Substitutions in a minibinder against Archaeoglobus acylphosphatase

The target was acylphosphatase from Archaeoglobus sp.: MKKRILIGKVHDVGYRPYLLGLAESLEIERFFAENTFADGKQAVEILVDDEEDKVQLFIDIIKIKTPENAEVEQIAVEDYDGNVMKTESYYRYLQQCSWQRYSNLRRKYA

The starting minibinder was: MSEKQIEILEFFQENLQDMQDFIEEFKEKYSDENGEFDEKYEKVYEELEQAAKDFKDYFLDVLEIFEKGDDNDIDVLYEKFIKQ

Computed backbone of the complex, before any changes:
């Protein structure tokens, strides 16, 4: 079962590391999350792919428990048929450095 | 190694080289005629060096995905770094 989950109005509250930790604790095999924008507002897009009972449990938990600083307005869930990377690989992908700081410095001092 | 993997590797190698080249140019630009670096820019130089180091470390993580991941993982990386 592959699901795409969109969570609106979340900002800089460690939400992606929290979501990864939840996916790992539920032993979800394929997981991805990234910050995005929906209707001009901050959002988190989540992709999960595992057995129906695990995916449903993940969805139920995120609807109940959020990081303290998060102000969740809505959670939309839809079917997804694209690629979802392994949870272990997403852990490595999530470690990506901040390109924004370098790009700003490069532009300023070019 | 697949063609997608090669393109991803080239992306990282080219960007790391570009970062290192820029850092050298920055240091030369803010050094005087005697080759003495202007201490006013020391913090900026340290930030640039740290960014290059962080990028290199992330490149090693991508290599781990090549080794331990599958074709789905490679396709996602290709989409995020190359097709964008």
């Amino acid at each position: 079962m592959k699901k795409r989950i969109l969570i609106g109005k979340v900002h800089d509250v460690g939400y992606r590391p929290y979501l990864l930790g939840l996916a790992e604790s539920l032993e979800i095999e394929r997981f991805f999350a990234e910050n995005t924008f929906a209707d001009g507002k901050q959002a988190v897009e989540i992709l999960v792919d595992d057995e129906e009972d695990k995916v449903q449990l993940f969805i139920d938990i995120i609807k109940i428990k959020t990081p303290e600083n998060a102000e969740v307005e809505q959670i939309a869930v839809e079917d997804y048929d694209g690629n979802v990377m392994k949870t272990e690989s997403y852990y490595r992908y999530l470690q990506q450095c901040s390109w924004q700081r370098y790009s700003n410095l490069r532009r300023k001092y070019a | 190694m697949s063609e997608k993997q090669i393109e991803i590797l080239e992306f990282f190698q080219e960007n790391l080289q570009d970062m290192q080249d820029f850092i050298e140019e920055f240091k030369e630009k803010y050094s005087d005629e005697n080759g003495e670096f202007d201490e006013k820019y020391e913090k900026v130089y340290e930030e640039l060096e740290q960014a290059a180091k962080d990028f290199k470390d992330y490149f090693l993580d991508v290599l781990e995905i090549f080794e331990k991941g599958d074709d789905n993982d490679i396709d996602v990386l290709y989409e995020k770094f190359i097709k964008q």

All structures and binding changes described here were computed, not measured in the lab.

The first design was Y41I/K83L. Binder Y41, in helix 2, lay against target Y109, while binder K83, in helix 3, had no lasting target contact. The prediction was for likely tighter binding than at the start, and this design became the incumbent. I41 still met target Y109, L83 stayed off the interface, and binder E47 gained contact with target L105. Neither substitution could be credited alone.

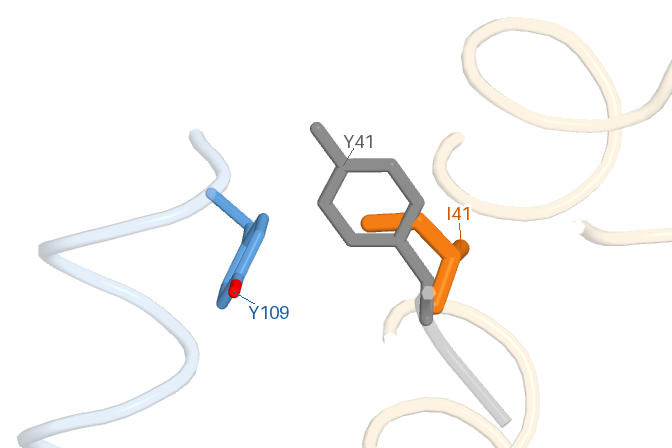
Y41I beside target Y109, with the old side chain gray, the new one orange and the target blue. These views use one predicted model apiece and draw its polar contacts as dashes; the text follows the consensus of the predictions, so the two can differ.

N72A shortened a helix 3 residue that rested on target N83. Against the incumbent, it was predicted to leave binding about unchanged, and it was not kept. Alanine held the same contact, suggesting that the amide was dispensable.

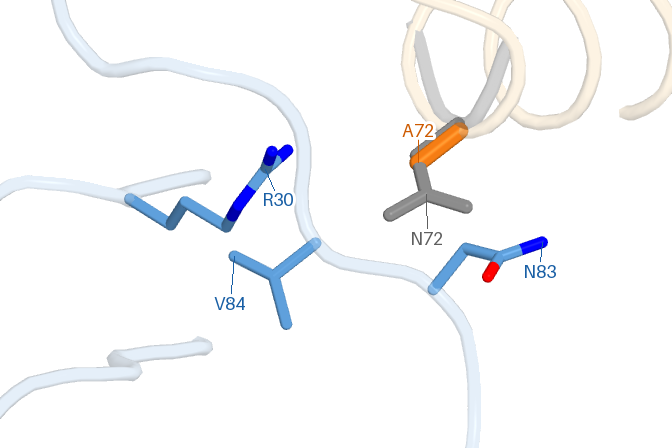
N72A with target R30, N83 and V84.

F11R/Y58F changed helix 1 residue F11, which had no stable target contact, and helix 2 residue Y58, which touched target Y93, Q95 and Q96 and hydrogen-bonded to the Y93 backbone. With both in place, the modelled binder plausibly bound about as well, so the incumbent stayed. F58 kept the packing without the hydrogen bond. New interactions, including a salt bridge from binder D54 to target R101, may have offset the losses.

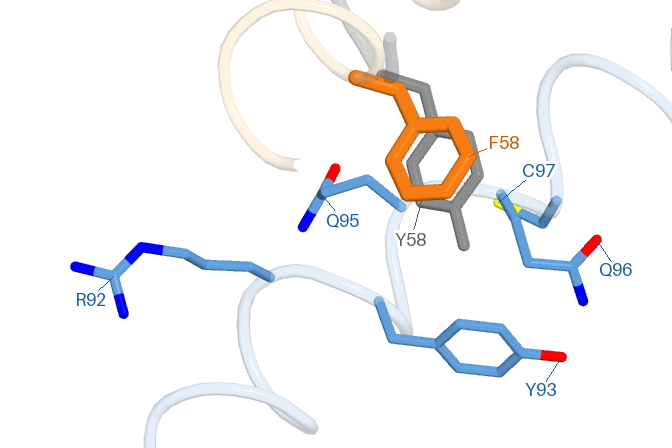
Y58F with target Y93, Q95 and Q96.

Y30M/V44Y altered residues in helices 1 and 2 that both leaned on target Y109, with binder Y30 also hydrogen-bonding to its backbone. Predicted binding was looser than the incumbent's. M30 lost steady contact, and although Y44 reached target L105 and Y109, the salt bridge from binder E47 to target R101 disappeared. Either the missing ring at 30 or crowding at 44 could have been responsible.

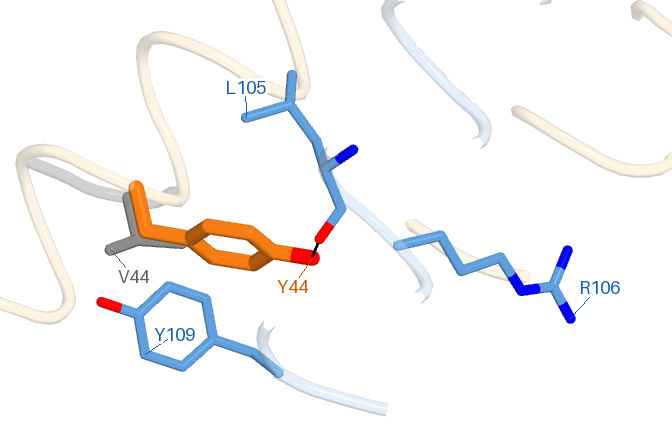
V44Y with target L105, R106 and Y109.

N15Q lengthened a helix 1 residue that only grazed target W99. It was predicted to leave the binder on par with the incumbent and was set aside. Glutamine lay more fully against the indole, apparently to little benefit.

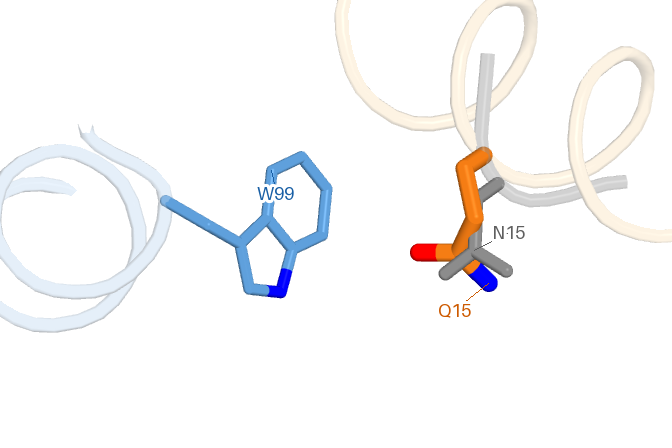
N15Q beside target W99.

E47L/D70E changed two acids. Binder E47, in helix 2, paired with target R101 and touched L105, while binder D70, in the loop before helix 3, paired with target R30 and touched K86. With both substitutions, the binder was expected to bind far worse. It could not be placed reliably on the target, so disruption of either salt bridge remained only a possible cause.

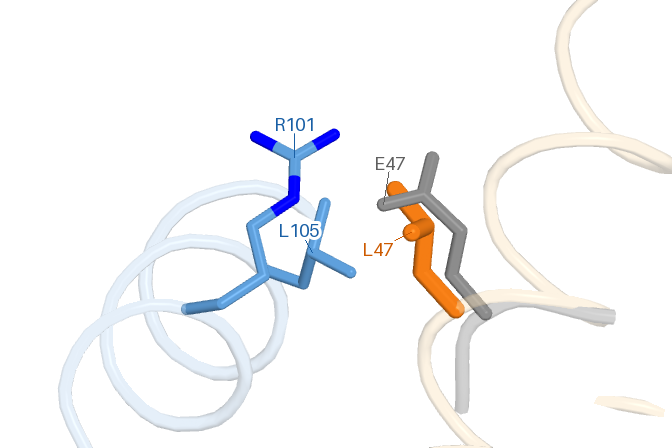
E47L, overlaid on the incumbent's pose, with target R101 and L105.

D70E/K80E combined the same loop substitution with a charge reversal in helix 3, where K80 lay across target F32 and Y93 and formed a salt bridge with E34. Computed binding was far looser than the incumbent's, with no dependable arrangement of the complex. E80 would probably repel target E34, but the shared D70E was also suspect.

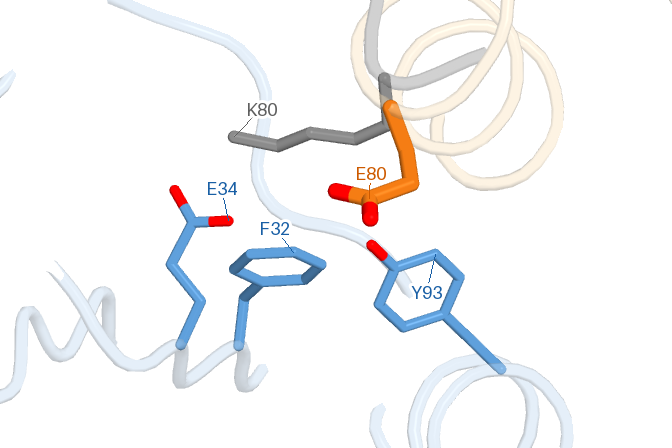
K80E, overlaid on the incumbent's pose, with target F32, E34 and Y93.

D70A, on its own, removed the carboxylate that paired with target R30. Against the incumbent, it was predicted to make a far poorer binder. The binding geometry was uncertain, but this single substitution showed that the position mattered, probably through its salt bridge.

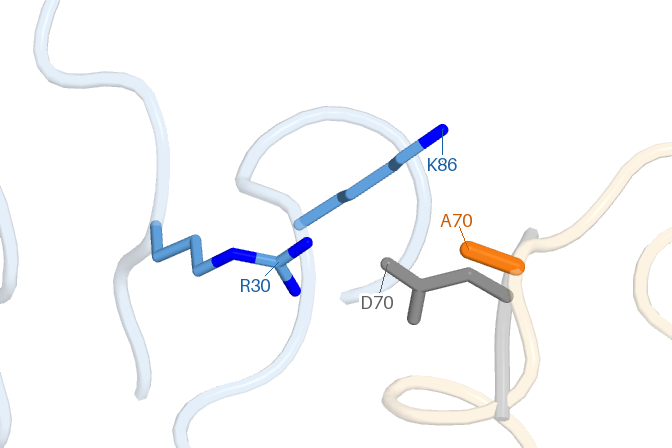
D70A, overlaid on the incumbent's pose, with target R30 and K86.

D70Q put a neutral amide in place of the same aspartate, next to target R30 and K86. With it, the modelled binder plausibly bound far worse. Q70 only brushed target R30, and binder Y58 lost its hydrogen bond to the target backbone. Polarity alone seemed insufficient. Both D70E designs hinted that length mattered as well as charge, though each carried another substitution.

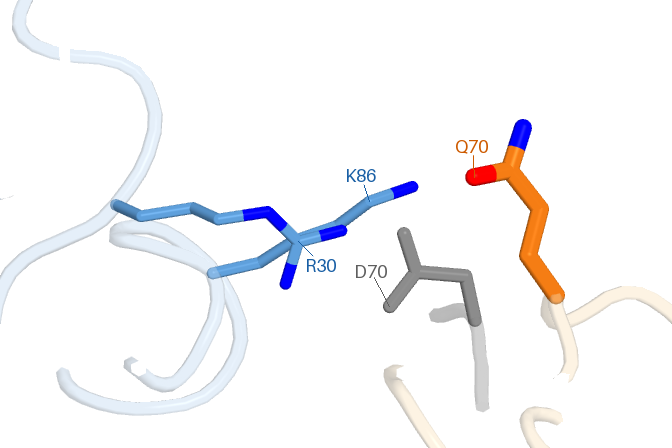
D70Q with target R30 and K86.

N72D/D73P changed the start of helix 3. Binder N72 touched target N83, while binder D73 sat against target M85, paired with R30, and hydrogen-bonded to S89 and the K86 backbone. The prediction was far looser binding, and no trustworthy pose emerged. Proline could not have supplied those polar interactions, although the added charge at 72 may also have contributed.

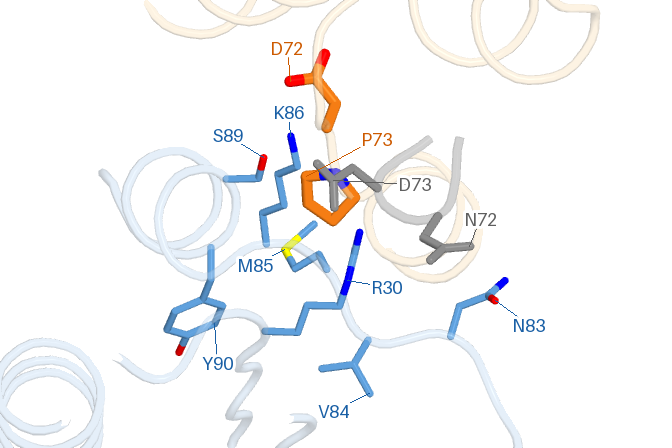
N72D/D73P, overlaid on the incumbent's pose, with target R30, N83, M85, K86 and S89.

E47I/L77I replaced the glutamate that met target R101 and L105, and a helix 3 leucine seated on target M85 and Y93. The pair was predicted to leave a far poorer binder than the incumbent. I47 kept both neighbours but lost the salt bridge, and I77 had no persistent target contact. The lost charge, a poor fit of the β-branched isoleucine at 77, or both could explain this.

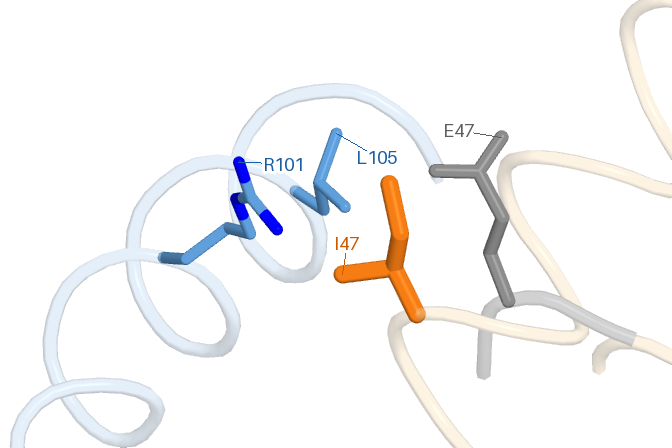
E47I with target R101 and L105.

D18Y/K80R involved two salt bridges, from D18 in binder helix 1 to target R106 and from binder K80 to target E34. With these in place, the binder was expected to bind worse. R80 reproduced the lysine's contacts, whereas Y18 gave up its bridge and merely skimmed target Y102. That pointed toward D18Y without isolating it.

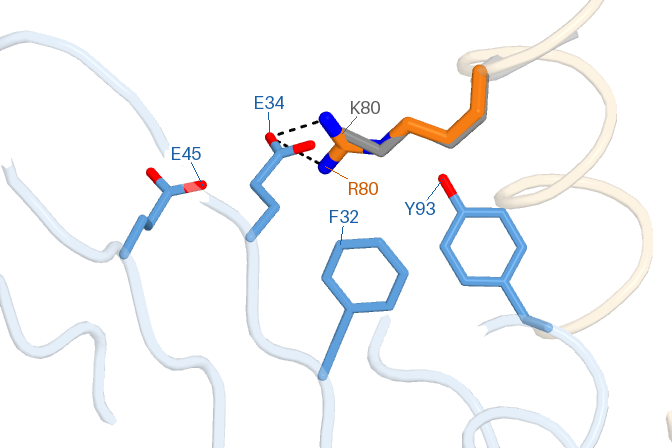
K80R with target F32, E34 and Y93.

F22Y/N72A joined the earlier alanine substitution near target N83 to a change in helix 1, where F22 nestled against target R106, Y109 and A110. Predicted binding was on par with the incumbent, which was retained. Y22 contacted target Y102 and R106 and hydrogen-bonded to the Y109 backbone. Since N72A alone had been neutral, the extra hydroxyl seemed tolerated but unhelpful.

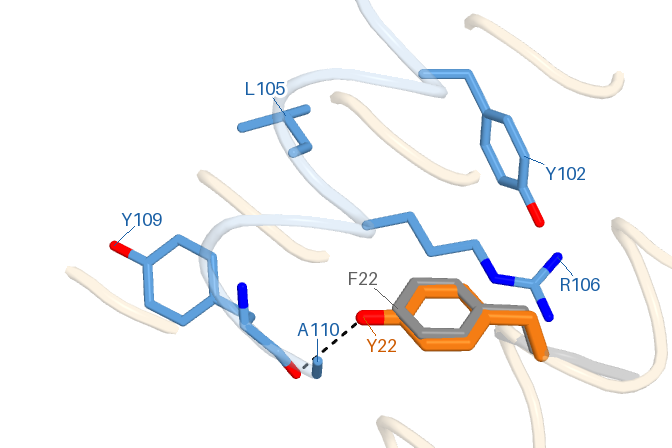
F22Y with target Y102, R106, Y109 and A110.

K68Y/V76W replaced a helix 2 lysine near the like charge of target R92, and a helix 3 valine tucked against target F32, N83 and M85. With both, the modelled binder plausibly bound far worse, and its placement was unresolved. Tryptophan may have been too large for the valine's site, though K68Y was not tested separately.

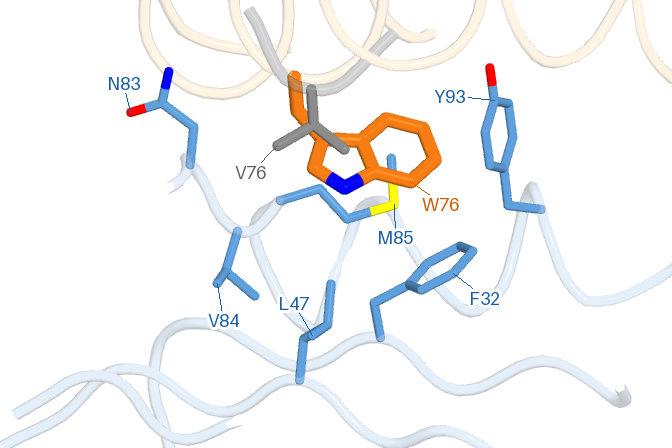
V76W with target F32, N83 and M85.

F55Q exchanged a helix 2 ring that rested on target W99 for an amide. The prediction was tighter binding than the incumbent's, and the substitution was carried forward. Q55 hydrogen-bonded to target Q96, while binder D54 gained packing and a hydrogen bond with target S98. A polar side chain probably suited this polar target loop better.

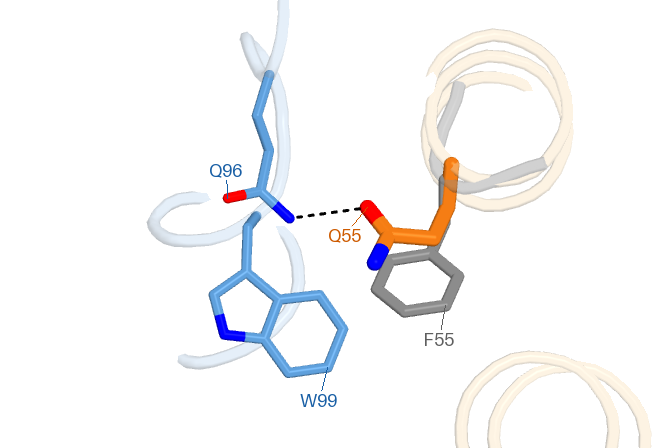
F55Q with target Q96 and W99.

Y30F/D61Q removed the hydroxyl from the tyrosine bonded to the target Y109 backbone, and neutralized a helix 2 aspartate touching target R92. The pair was predicted to make a better binder and became part of the incumbent. F30 stayed against target Y109, unlike the earlier methionine, and Q61 added a hydrogen bond to target R92. The ring at 30 apparently sufficed and glutamine's reach may have helped, but their contributions were not separated.

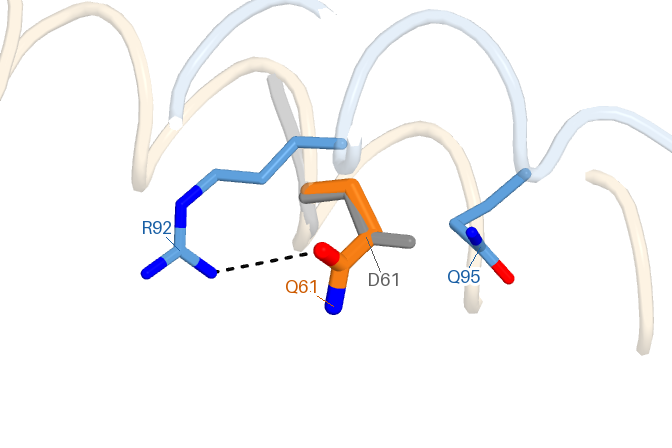
D61Q with target R92 and Q95.

E47N changed only the glutamate that paired with target R101 and lay on L105. With it in place, the binder was expected to bind worse. The shorter, neutral asparagine lost the salt bridge and scarcely reached target L105, with which binder V44 also lost contact. Together with the leucine and isoleucine designs, this suggested a need for a long acidic side chain.

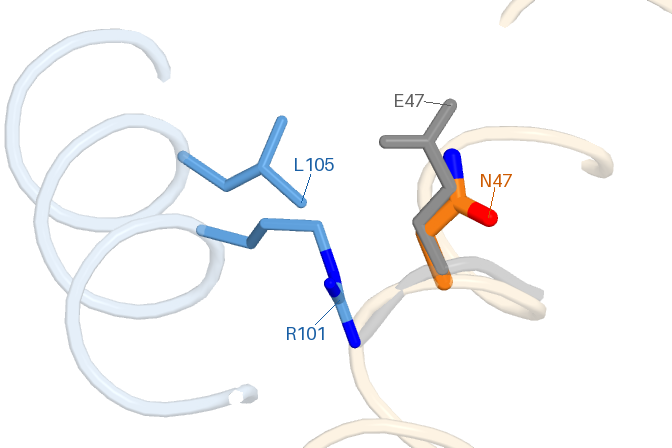
E47N with target R101 and L105.

N15Y put a ring in place of the asparagine that now sat against target W99. Computed binding was looser than the incumbent's. Binder Y15, F11 and F81 all contacted that tryptophan and Q55 hydrogen-bonded to it, but binder M19 lost its contact there. The added bulk may have disturbed a better arrangement, though the contacts gave no clear explanation.

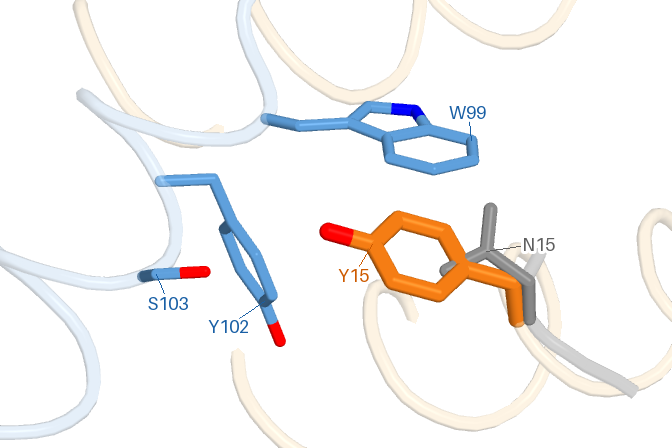
N15Y with target W99, Y102 and S103.

The best design overall carried Y30F/Y41I/F55Q/D61Q/K83L and was predicted to bind far better than the start, with a confidently modelled interface. Its sequence was: MSEKQIEILEFFQENLQDMQDFIEEFKEKFSDENGEFDEKIEKVYEELEQAAKDQKDYFLQVLEIFEKGDDNDIDVLYEKFILQ

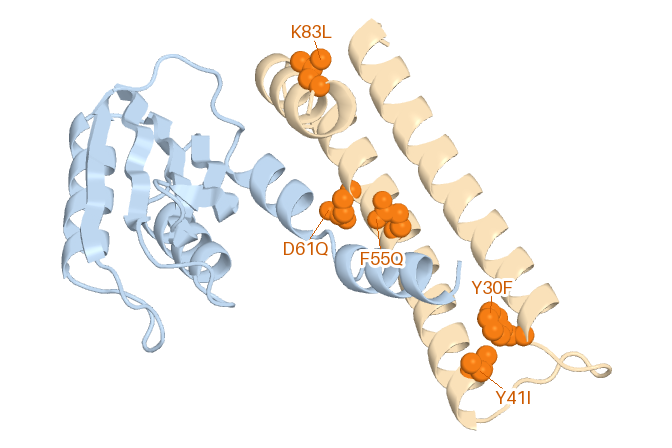
The final complex, with the target pale blue, the binder pale orange and the substituted side chains as orange spheres.

The predictions favored a binder that matched the target's charges. The clearest cases were binder D70 facing target R30 and binder E47 facing target R101. Paired substitutions also supported keeping binder D18 against target R106, binder D73 against target K86 and S89, and a positive residue at binder 80 against target E34. Glutamines at binder 55 and 61 supplied hydrogen bonds to target Q96 and R92, with the firmer evidence at 55.

For packing, the favored binder had aromatic rings at 22 and 30 around target Y109, a ring at 58 on target Y93, and its original aliphatic residues at V44, V76 and L77. Binder 72 tolerated alanine, and binder 15 accepted either amide. The predictions argued against neutralizing binder 47 or 70 and against tyrosine at 15. Less certainly, they disfavored large rings at 44 or 76, glutamate at 70 or 80, proline at 73 and isoleucine at 77.